The target is a pyridoxamine 5'-phosphate oxidase N-terminal domain-containing protein from Mycobacteriaceae. The site combines a helical stretch, rich in hydrophobic and basic side chains, with neighboring strands and loops. The binder is a nanobody, numbered sequentially rather than by an antibody scheme. All structures and binding effects here are computed, not measured.

Target sequence: MGANLPVPTFDEVCAAKYVLLTTYTKDGRAKPAAVWAAPEDGELLVWTETTSWKVRRIRNTPRVSLAICDVRGKVRSGEIEGTARVLDTEGTQRARAAITRKYGLLGWVLVKASVVRRGSSGTIGLAVTA

Starting nanobody: QVQLQESGGGLVQPGGSLRLSCAASGSISGIIVPGWYRQVPGKERELVATIFDDGSKYFADSARGRFTISRGNAKNTVYLQMNNLKPEDTAVYYCWSGKDPDVRGLTWGQGTQVTVSS

Backbone model:
């Protein structure tokens, strides 16, 4: 549905407020989700629920697609291909910090609310390289 | 779907008090932290107050010491008690909620007008 939209650079994706992160099932079905994502050291960091299906899919199939989208996931760009990995505890702290830096006070509130409700292990970071 | 229902706004003299209420209904599983936002015409929205599940709270500097926030029981209701109101508090007040960690879950109500007459 976004095939006619301009393909963004990785830097443009990193600067966008919302990123459409598409993960894939083992049989190749696309599963898009709108996420917050923040750049650090040439990577795009995503913060998500540890038990989410996107985490499970990335563990099996690290190939992902990235697009710029609105908060509801409506695409505003073409796609670029990337590779995702699930981060360890230290990497997850980096992802939380990056989200806080990019999204400011609301980012801080949501990260704190998540840690208070779920404990620090209830969420996990992802890193995407293109 | 989360639906937010705000009430309690109105006209008040400087120094007066108002109590705003926000009730969340619908698909409330996974909703984090009801809080209050306000918008003065011509200015950016300001996060006014948030209450966390452990009872800790955030307040904007402009509200600290004058406002309190509390959570109702099983109905996912949040209250903002505003005391010693000033003309600068005149704004539309929105309760908001988020879905941790899914930013698509940010939801606001229609807002309730608070007017502090000078």
């Amino acid at each position: 549905m976004g095939a006619n939209l301009p393909v963004p650079t990785f830097d443009e994706v990193c600067a966008a407020k919302y990123v459409l992160l598409t993960t894939y099932t083992k049989d190749g079905r696309a599963k898009p989700a709108a996420v917050w994502a923040a750049p650090e050291d040439g990577e795009l960091l995503v913060w998500t629920e540890t038990t989410s299906w996107k985490v499970r899919r990335i563990r099996n199939t690290p190939r992902v697609s990235l697009a710029i989208c609105d908060v509801r996931g409506k695409v505003r760009s073409g796609e670029i291909e990337g590779t995702a990995r699930v981060l360890d505890t230290e990497g997850t702290q980096r992802a939380r910090a990056a989200i806080t830096r990019k999204y400011g006070l609301l980012g801080w509130v949501l990260v704190k609310a998540s840690v208070v409700r779920r404990g620090s292990s209830g969420t996990i970071g992802l890193a995407v390289t293109a | 779907q989360v639906q937010l229902q705000e009430s309690g706004g109105g006209l008040v003299q400087p120094g007066g008090s108002l109590r705003l209420s926000c009730a969340a209904s619908g698909s409330i599983s996974g909703i984090i932290v009801p809080g209050w936002y306000r918008q003065v015409p011509g200015k950016e929205r300001e996060l006014v107050a948030t209450i966390f599940d452990d009872g800790s709270k955030y307040f904007a500097d402009s509200a600290r010491g004058r406002f309190t926030i509390s959570r109702g029981n099983a109905k996912n209701t949040v209250y903002l008690q505003m005391n010693n109101l000033k003309p600068e508090d005149t704004a539309v007040y929105y309760c908001w909620s988020g879905k941790d960690p899914d930013v698509r879950g940010l939801t606001w109500g229609q807002g309730t007008q608070v007017t502090v007459s000078s």

Initially, the binder's CDR1 and CDR2 loops lie along target residues L105 to R117, while CDR3 also reaches the strands around target W36 and W47. Each mutant is built on the template, meaning the best design so far.

## Mutant 1: D54I/S56N/L106I

Carrying D54I/S56N/L106I, the binder is predicted to bind far more weakly than the template, which is retained. In CDR2, I54 loses the aspartate's contact with target V116, and N56 stays peripheral. In CDR3, I106 trades target L106 for W36 and L110. Target R117 loses both its hydrogen bond to the binder's I31 backbone and its salt bridge to D53, which may outweigh the new packing.

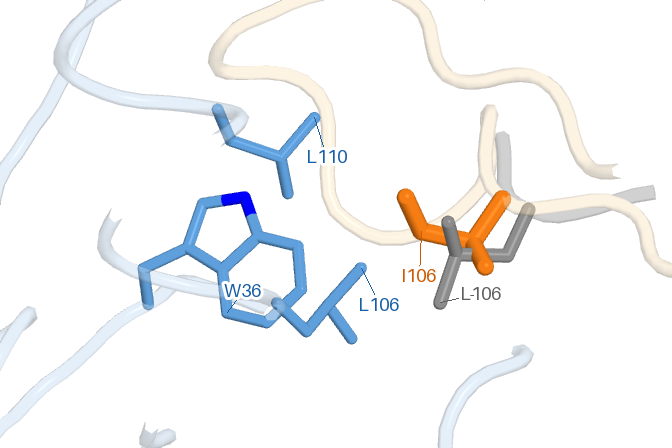
Binder L106I near target W36, L106 and L110, with the old side chain gray, the new one orange and target residues blue. Only one of the repeated predictions is pictured each time, with dashes for its possible hydrogen bonds; the description keeps to bonds found in a majority of the models.

## Mutant 2: D100Y/D102N

The D100Y/D102N variant is expected to bind about as well as the template and is not adopted. Binder Y100 gives up the aspartate's hydrogen bond to target S114 and salt bridge to R118, while N102 makes no lasting contact. Those bonds may be worth little, or new contacts, such as binder W96 against target L110, may compensate.

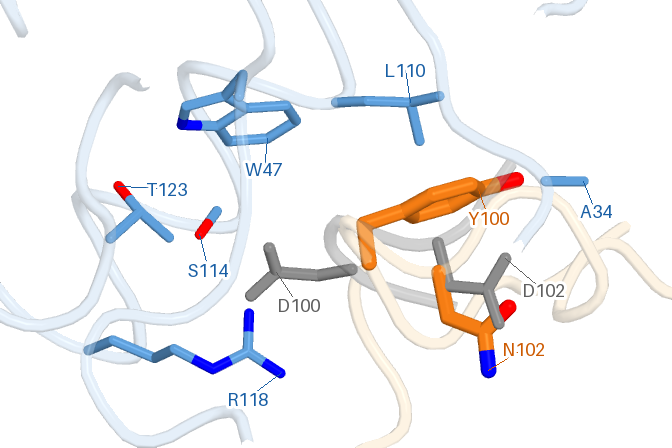
Binder D100Y/D102N with target A34, W47, L110, S114 and R118.

## Mutant 3: G98M/D100S

In silico, G98M/D100S should raise affinity, and this CDR3 pair enters the template. Glycine hardly reaches target L110, whereas methionine rests against both L110 and A113, plausibly filling a hydrophobic gap. Binder S100 only grazes the target, but its neighbor P101 gains a backbone hydrogen bond to target W36. Neither substitution can be credited alone.

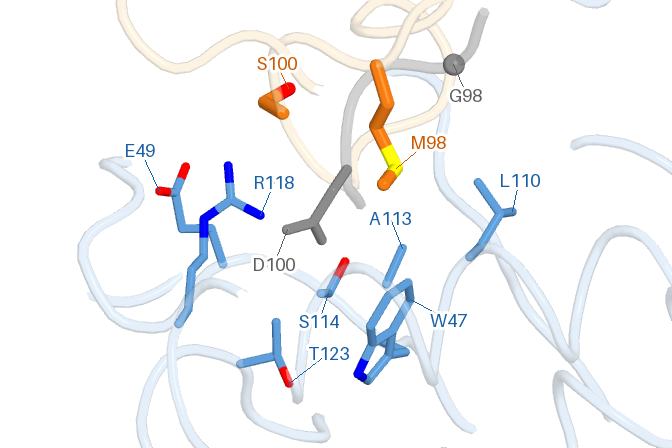
Binder G98M/D100S with target E49, L110, A113, S114 and R118.

## Mutant 4: G30D/L106I

With G30D/L106I, predicted binding is essentially unchanged, and the template stays. The backbone hydrogen bond from binder position 30, in CDR1, shifts from target R117 to R118. Binder I106 keeps target W36 but lets go of L110. Because L106I is tolerated here, the CDR2 substitutions become likelier causes of the decline in mutant 1.

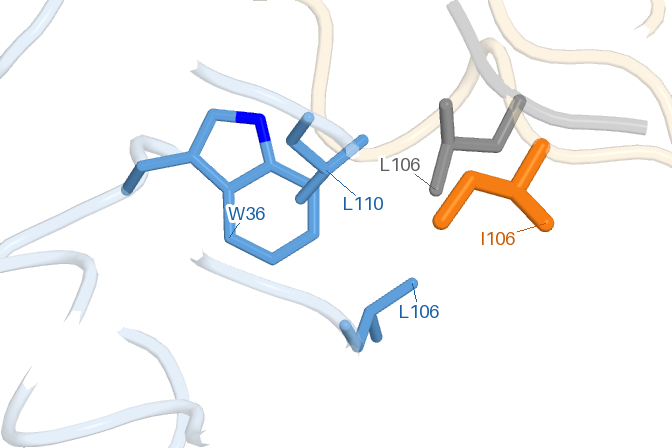
Binder L106I beside target W36, L106 and L110.

## Mutant 5: F52L/D53A/R104S

The F52L/D53A/R104S variant is predicted to be much less able to bind and is discarded. Binder L52 keeps target K112 and A113 but misses W108 and V109, and S104 drops the arginine's hydrogen bond to the target R72 backbone. Alanine cannot replace the salt bridge from binder D53 to target R117, which also loses its bond to binder I31. As in mutant 1, releasing R117 may be costly.

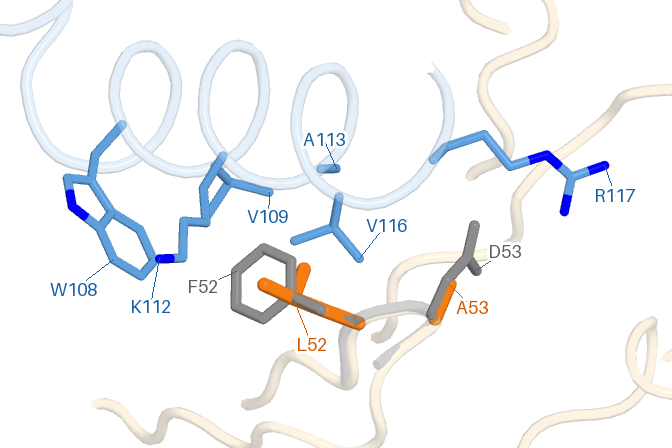
Binder F52L/D53A with target W108, V109, K112, A113 and R117.

## Mutant 6: F52L/P101V

By computation, F52L/P101V should lower affinity, so the template stands. Unlike proline, valine has a backbone NH, and binder V101 adds a backbone hydrogen bond to target E49. Meanwhile, binder L52 again covers less of the helix, S56 loses its hydrogen bond to target K112, and M98 leaves target A113. A poorer fit along the helix is the likelier explanation.

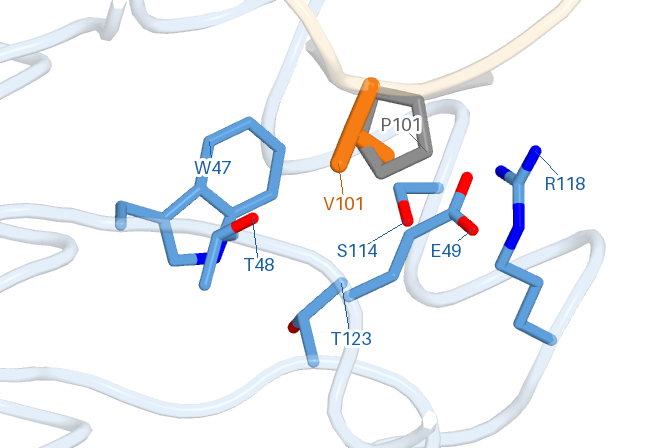
Binder P101V with target W47, T48, E49 and T123.

## Mutant 7: S56W/R104W

Carrying S56W/R104W, the binder is severely impaired in modelled binding, and neither change is kept. Binder W56 leans on target K112 in place of the serine's hydrogen bond, W104 merely brushes target A34 and R72, and V103 loses target Y18. Bulky rings may fit poorly at one or both of these polar positions.

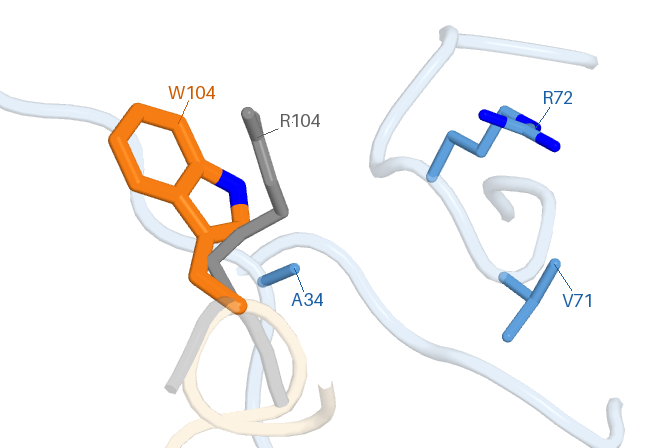
Binder R104W near target A34, V71 and R72.

## Mutant 8: K57T/P101V/R104S

The K57T/P101V/R104S variant is expected to be about as able to bind as the template, which remains. Binder position 57 makes no lasting contact either way. Binder V101 again bonds to target E49, while S104 abandons target R72. These effects may be small or may cancel, and either reading points toward CDR2 in mutants 5 and 6.

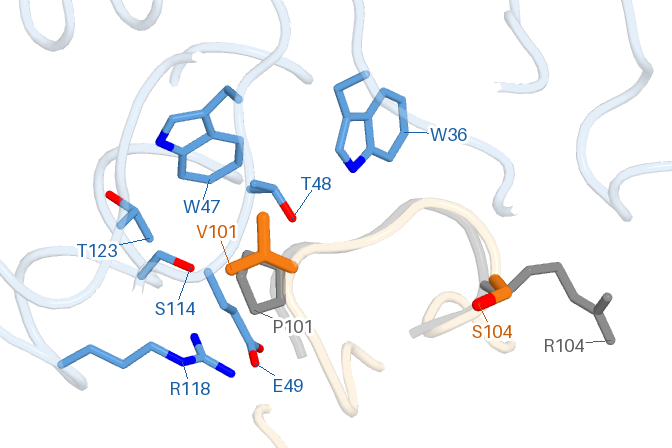
Binder P101V/R104S with target W36, W47, T48 and E49.

## Mutant 9: F52I/P101V/D102E

F52I/P101V/D102E should raise affinity, according to the prediction, and all three join the template. Binder I52 exchanges target W108 and V109 for V116, which leucine does not reach, and D54 gains a salt bridge to target K112.

In CDR3, V101 adds its backbone bond to target E49. Binder E102 keeps the aspartate's hydrogen bond to target T48 and salt bridge to K54, while newly packing against T48 and bonding to the E49 backbone. Its extra methylene plausibly supplies the reach, despite the nearby negative charge of E49, although no single contribution is isolated.

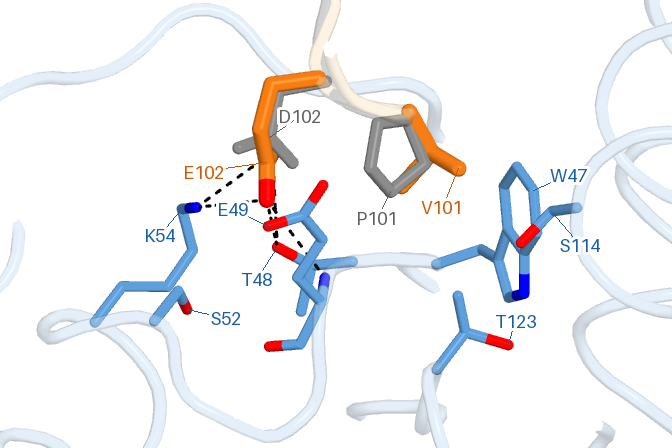
Binder P101V/D102E with target W47, T48, E49, K54 and T123.

## Mutant 10: D54W/V101L

With D54W/V101L, the binder falls far below the template in predicted binding and is set aside. Binder W54 forfeits both the salt bridge to target K112 and the contact with V116. The larger L101 reaches target S114 but loses its backbone bond to W36, and binder E102 loses hydrogen bonds to target T48 and E49. Added bulk seems to displace useful polar contacts.

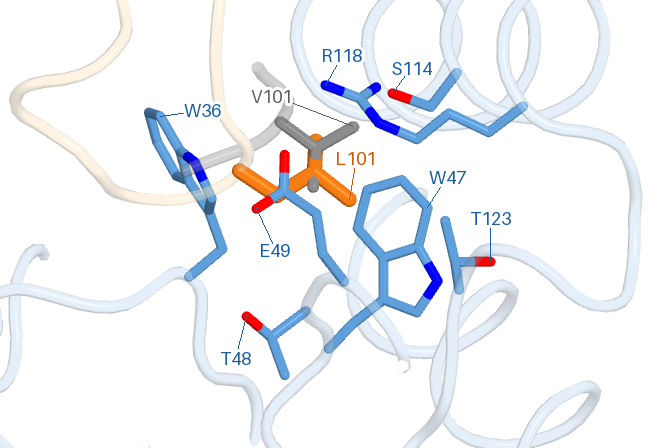
Binder V101L with target W36, W47, T48, E49 and S114.

## Mutant 11: I52P/S100N/R104K

The I52P/S100N/R104K variant is modelled as far less able to bind and is dropped. Binder P52 withdraws from target K112, A113 and V116, and CDR1 loses contacts with target A113 and R117. Binder N100 meets target E49, while K104 loses target R72. Since mutant 8 tolerates that last loss, distortion of CDR2 by proline is a reasonable suspicion.

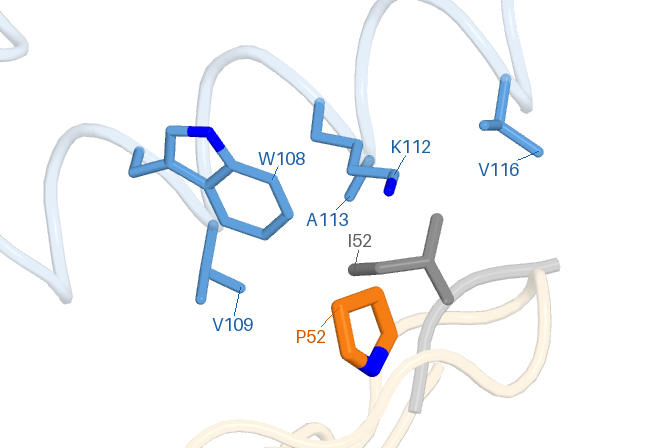
Binder I52P near target W108, K112, A113 and V116.

## Mutant 12: I52Q/W96F/R104W

In silico, I52Q/W96F/R104W should sharply lower affinity, leaving the template in place. The binder's polar Q52 misses target V116, and W104 loses target R72. At the base of CDR3, F96 retains none of the tryptophan's packing against target L106, V109 and L110. Uncovering this hydrophobic patch probably matters, though all three substitutions remove contacts.

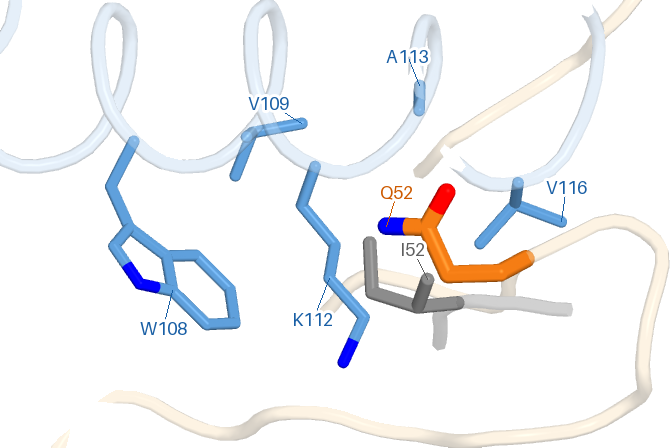
Binder I52Q near target K112, A113 and V116.

## Mutant 13: I32L/L106M

Carrying I32L/L106M, the binder improves in predicted binding and becomes the template. In CDR1, L32 touches target A113 and R117 just as isoleucine does, while binder M106 keeps target W36 and loses L110. Elsewhere, binder V33, L47 and Y58 gain hydrophobic contacts, but others disappear, as does the salt bridge from binder D54 to target K112. The contacts do not clearly explain the gain.

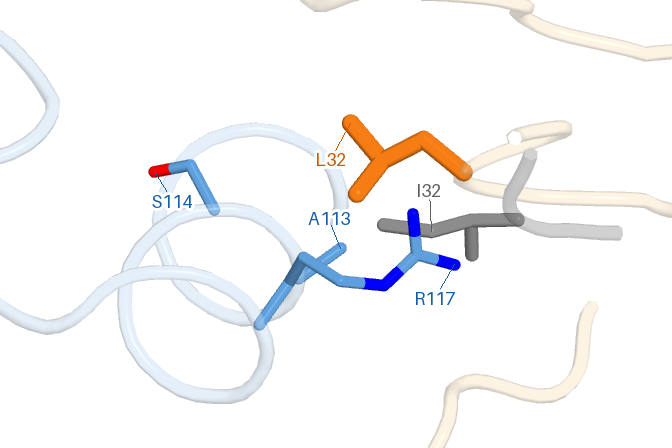
Binder I32L with target A113, S114 and R117.

## Mutant 14: T50W/V101L

The T50W/V101L variant is expected to bind much more weakly and is not kept. In CDR2, W50 spreads from target V109 onto L105 and W108, while binder L101 adds target T48 and T123. Yet binder E102 loses its hold on T48, echoing mutant 10, and framework L47 leaves target L106. The larger side chains may gain contact at their neighbors' expense.

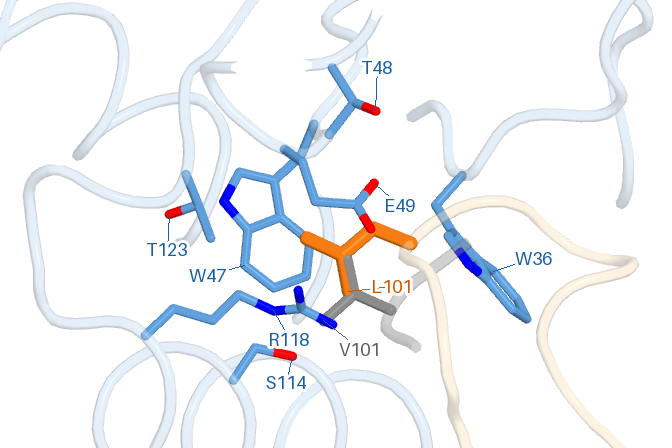
Binder V101L with target W47, T48, E49 and T123.

## Mutant 15: L32I/D54H

L32I/D54H should greatly reduce computed affinity, so the template holds. Restoring isoleucine at binder position 32 now loses target R117. Binder H54 still touches target V116, but I52 loses target K112. Removing an acid beside this basic helix may add to any cost of reversing I32L.

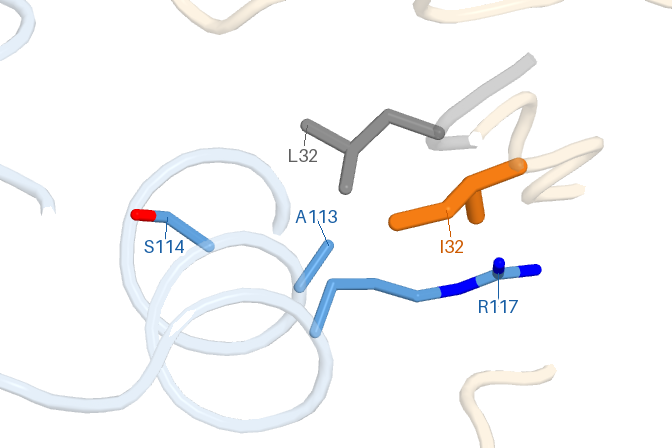
Binder L32I with target A113, S114 and R117.

## Mutant 16: L32I/V103T

With L32I/V103T, predicted binding is greatly impaired, and the template is retained. This time binder I32 loses target A113. In CDR3, T103 gains a hydrogen bond to the target A34 backbone but loses V71. Threonine resembles valine in shape, so burying its hydroxyl in a hydrophobic pocket may cost more than the bond repays.

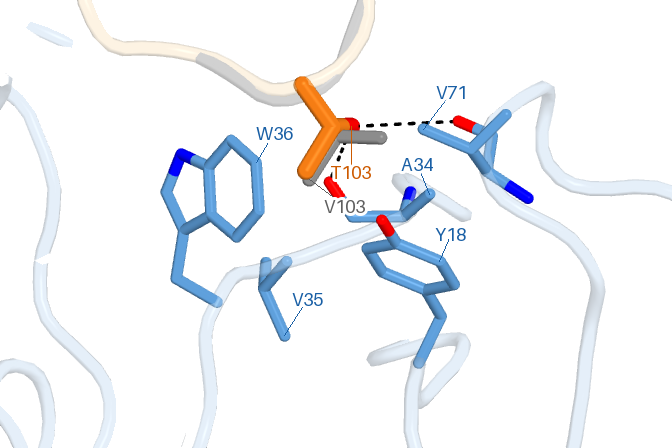
Binder V103T among target Y18, A34, V35, W36 and V71.

## Mutant 17: L32G/V103T

The L32G/V103T variant is predicted to be far less able to bind and is also discarded. Lacking a side chain, binder G32 loses target A113 and scarcely meets R117. Binder T103 bonds to the target V71 backbone but leaves A34 and V35, and E102 loses target T48. Both V103T mutants also alter position 32, so the effects cannot be separated.

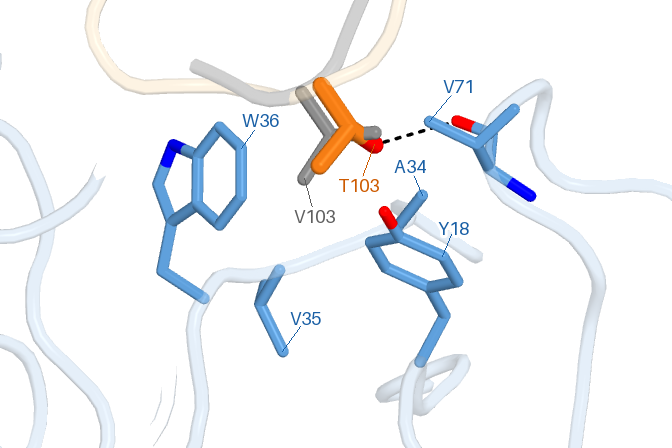
Binder V103T with target Y18, A34, V35, W36 and V71.

## What the predictions favor

The best design is mutant 13, which carries I32L/F52I/G98M/D100S/P101V/D102E/L106M and is predicted to bind far better than the starting nanobody, with a confidently modelled interface.

Final sequence: QVQLQESGGGLVQPGGSLRLSCAASGSISGILVPGWYRQVPGKERELVATIIDDGSKYFADSARGRFTISRGNAKNTVYLQMNNLKPEDTAVYYCWSMKSVEVRGMTWGQGTQVTVSS

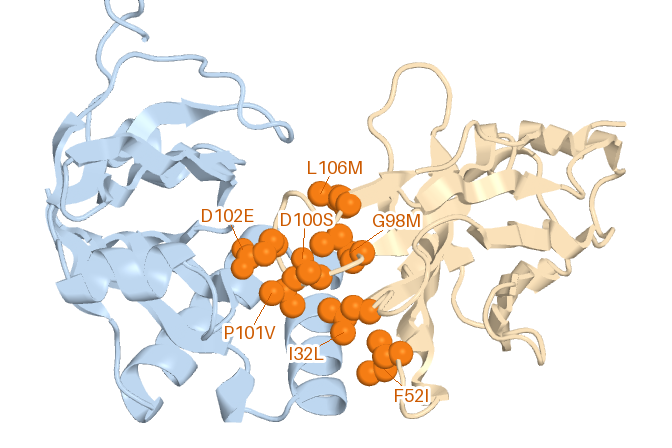
The final complex, with the target pale blue, the binder pale orange and side chains that differ from the start as orange spheres.

Along the target's helical stretch, the predictions favor hydrophobic side chains flanked by acids. Binder L32 and I52 sit against target A113, W96 against L106, and M98 against L110. Binder D53 pairs with target R117, and every mutant replacing binder D54 fares much worse.

On the strands, they favor a compact valine at binder position 101, with its backbone bonded to target W36, and a glutamate at 102 that reaches target T48, E49 and K54. Nonpolar V103 fills the pocket around target Y18 and W36, and binder M106 also covers W36.

Because substitutions always come in groups, these preferences are inferences. The predictions argue against leucine, proline or glutamine at binder position 52, removing the acids at 53 and 54, shrinking 32 or 96, and placing a hydroxyl at 103. They also discourage leucine at 101 and tryptophan at 50, 54, 56 or 104. Added bulk appears useful only where it fills space while preserving the hydrogen bonds to the target's strands and the hold on its R117.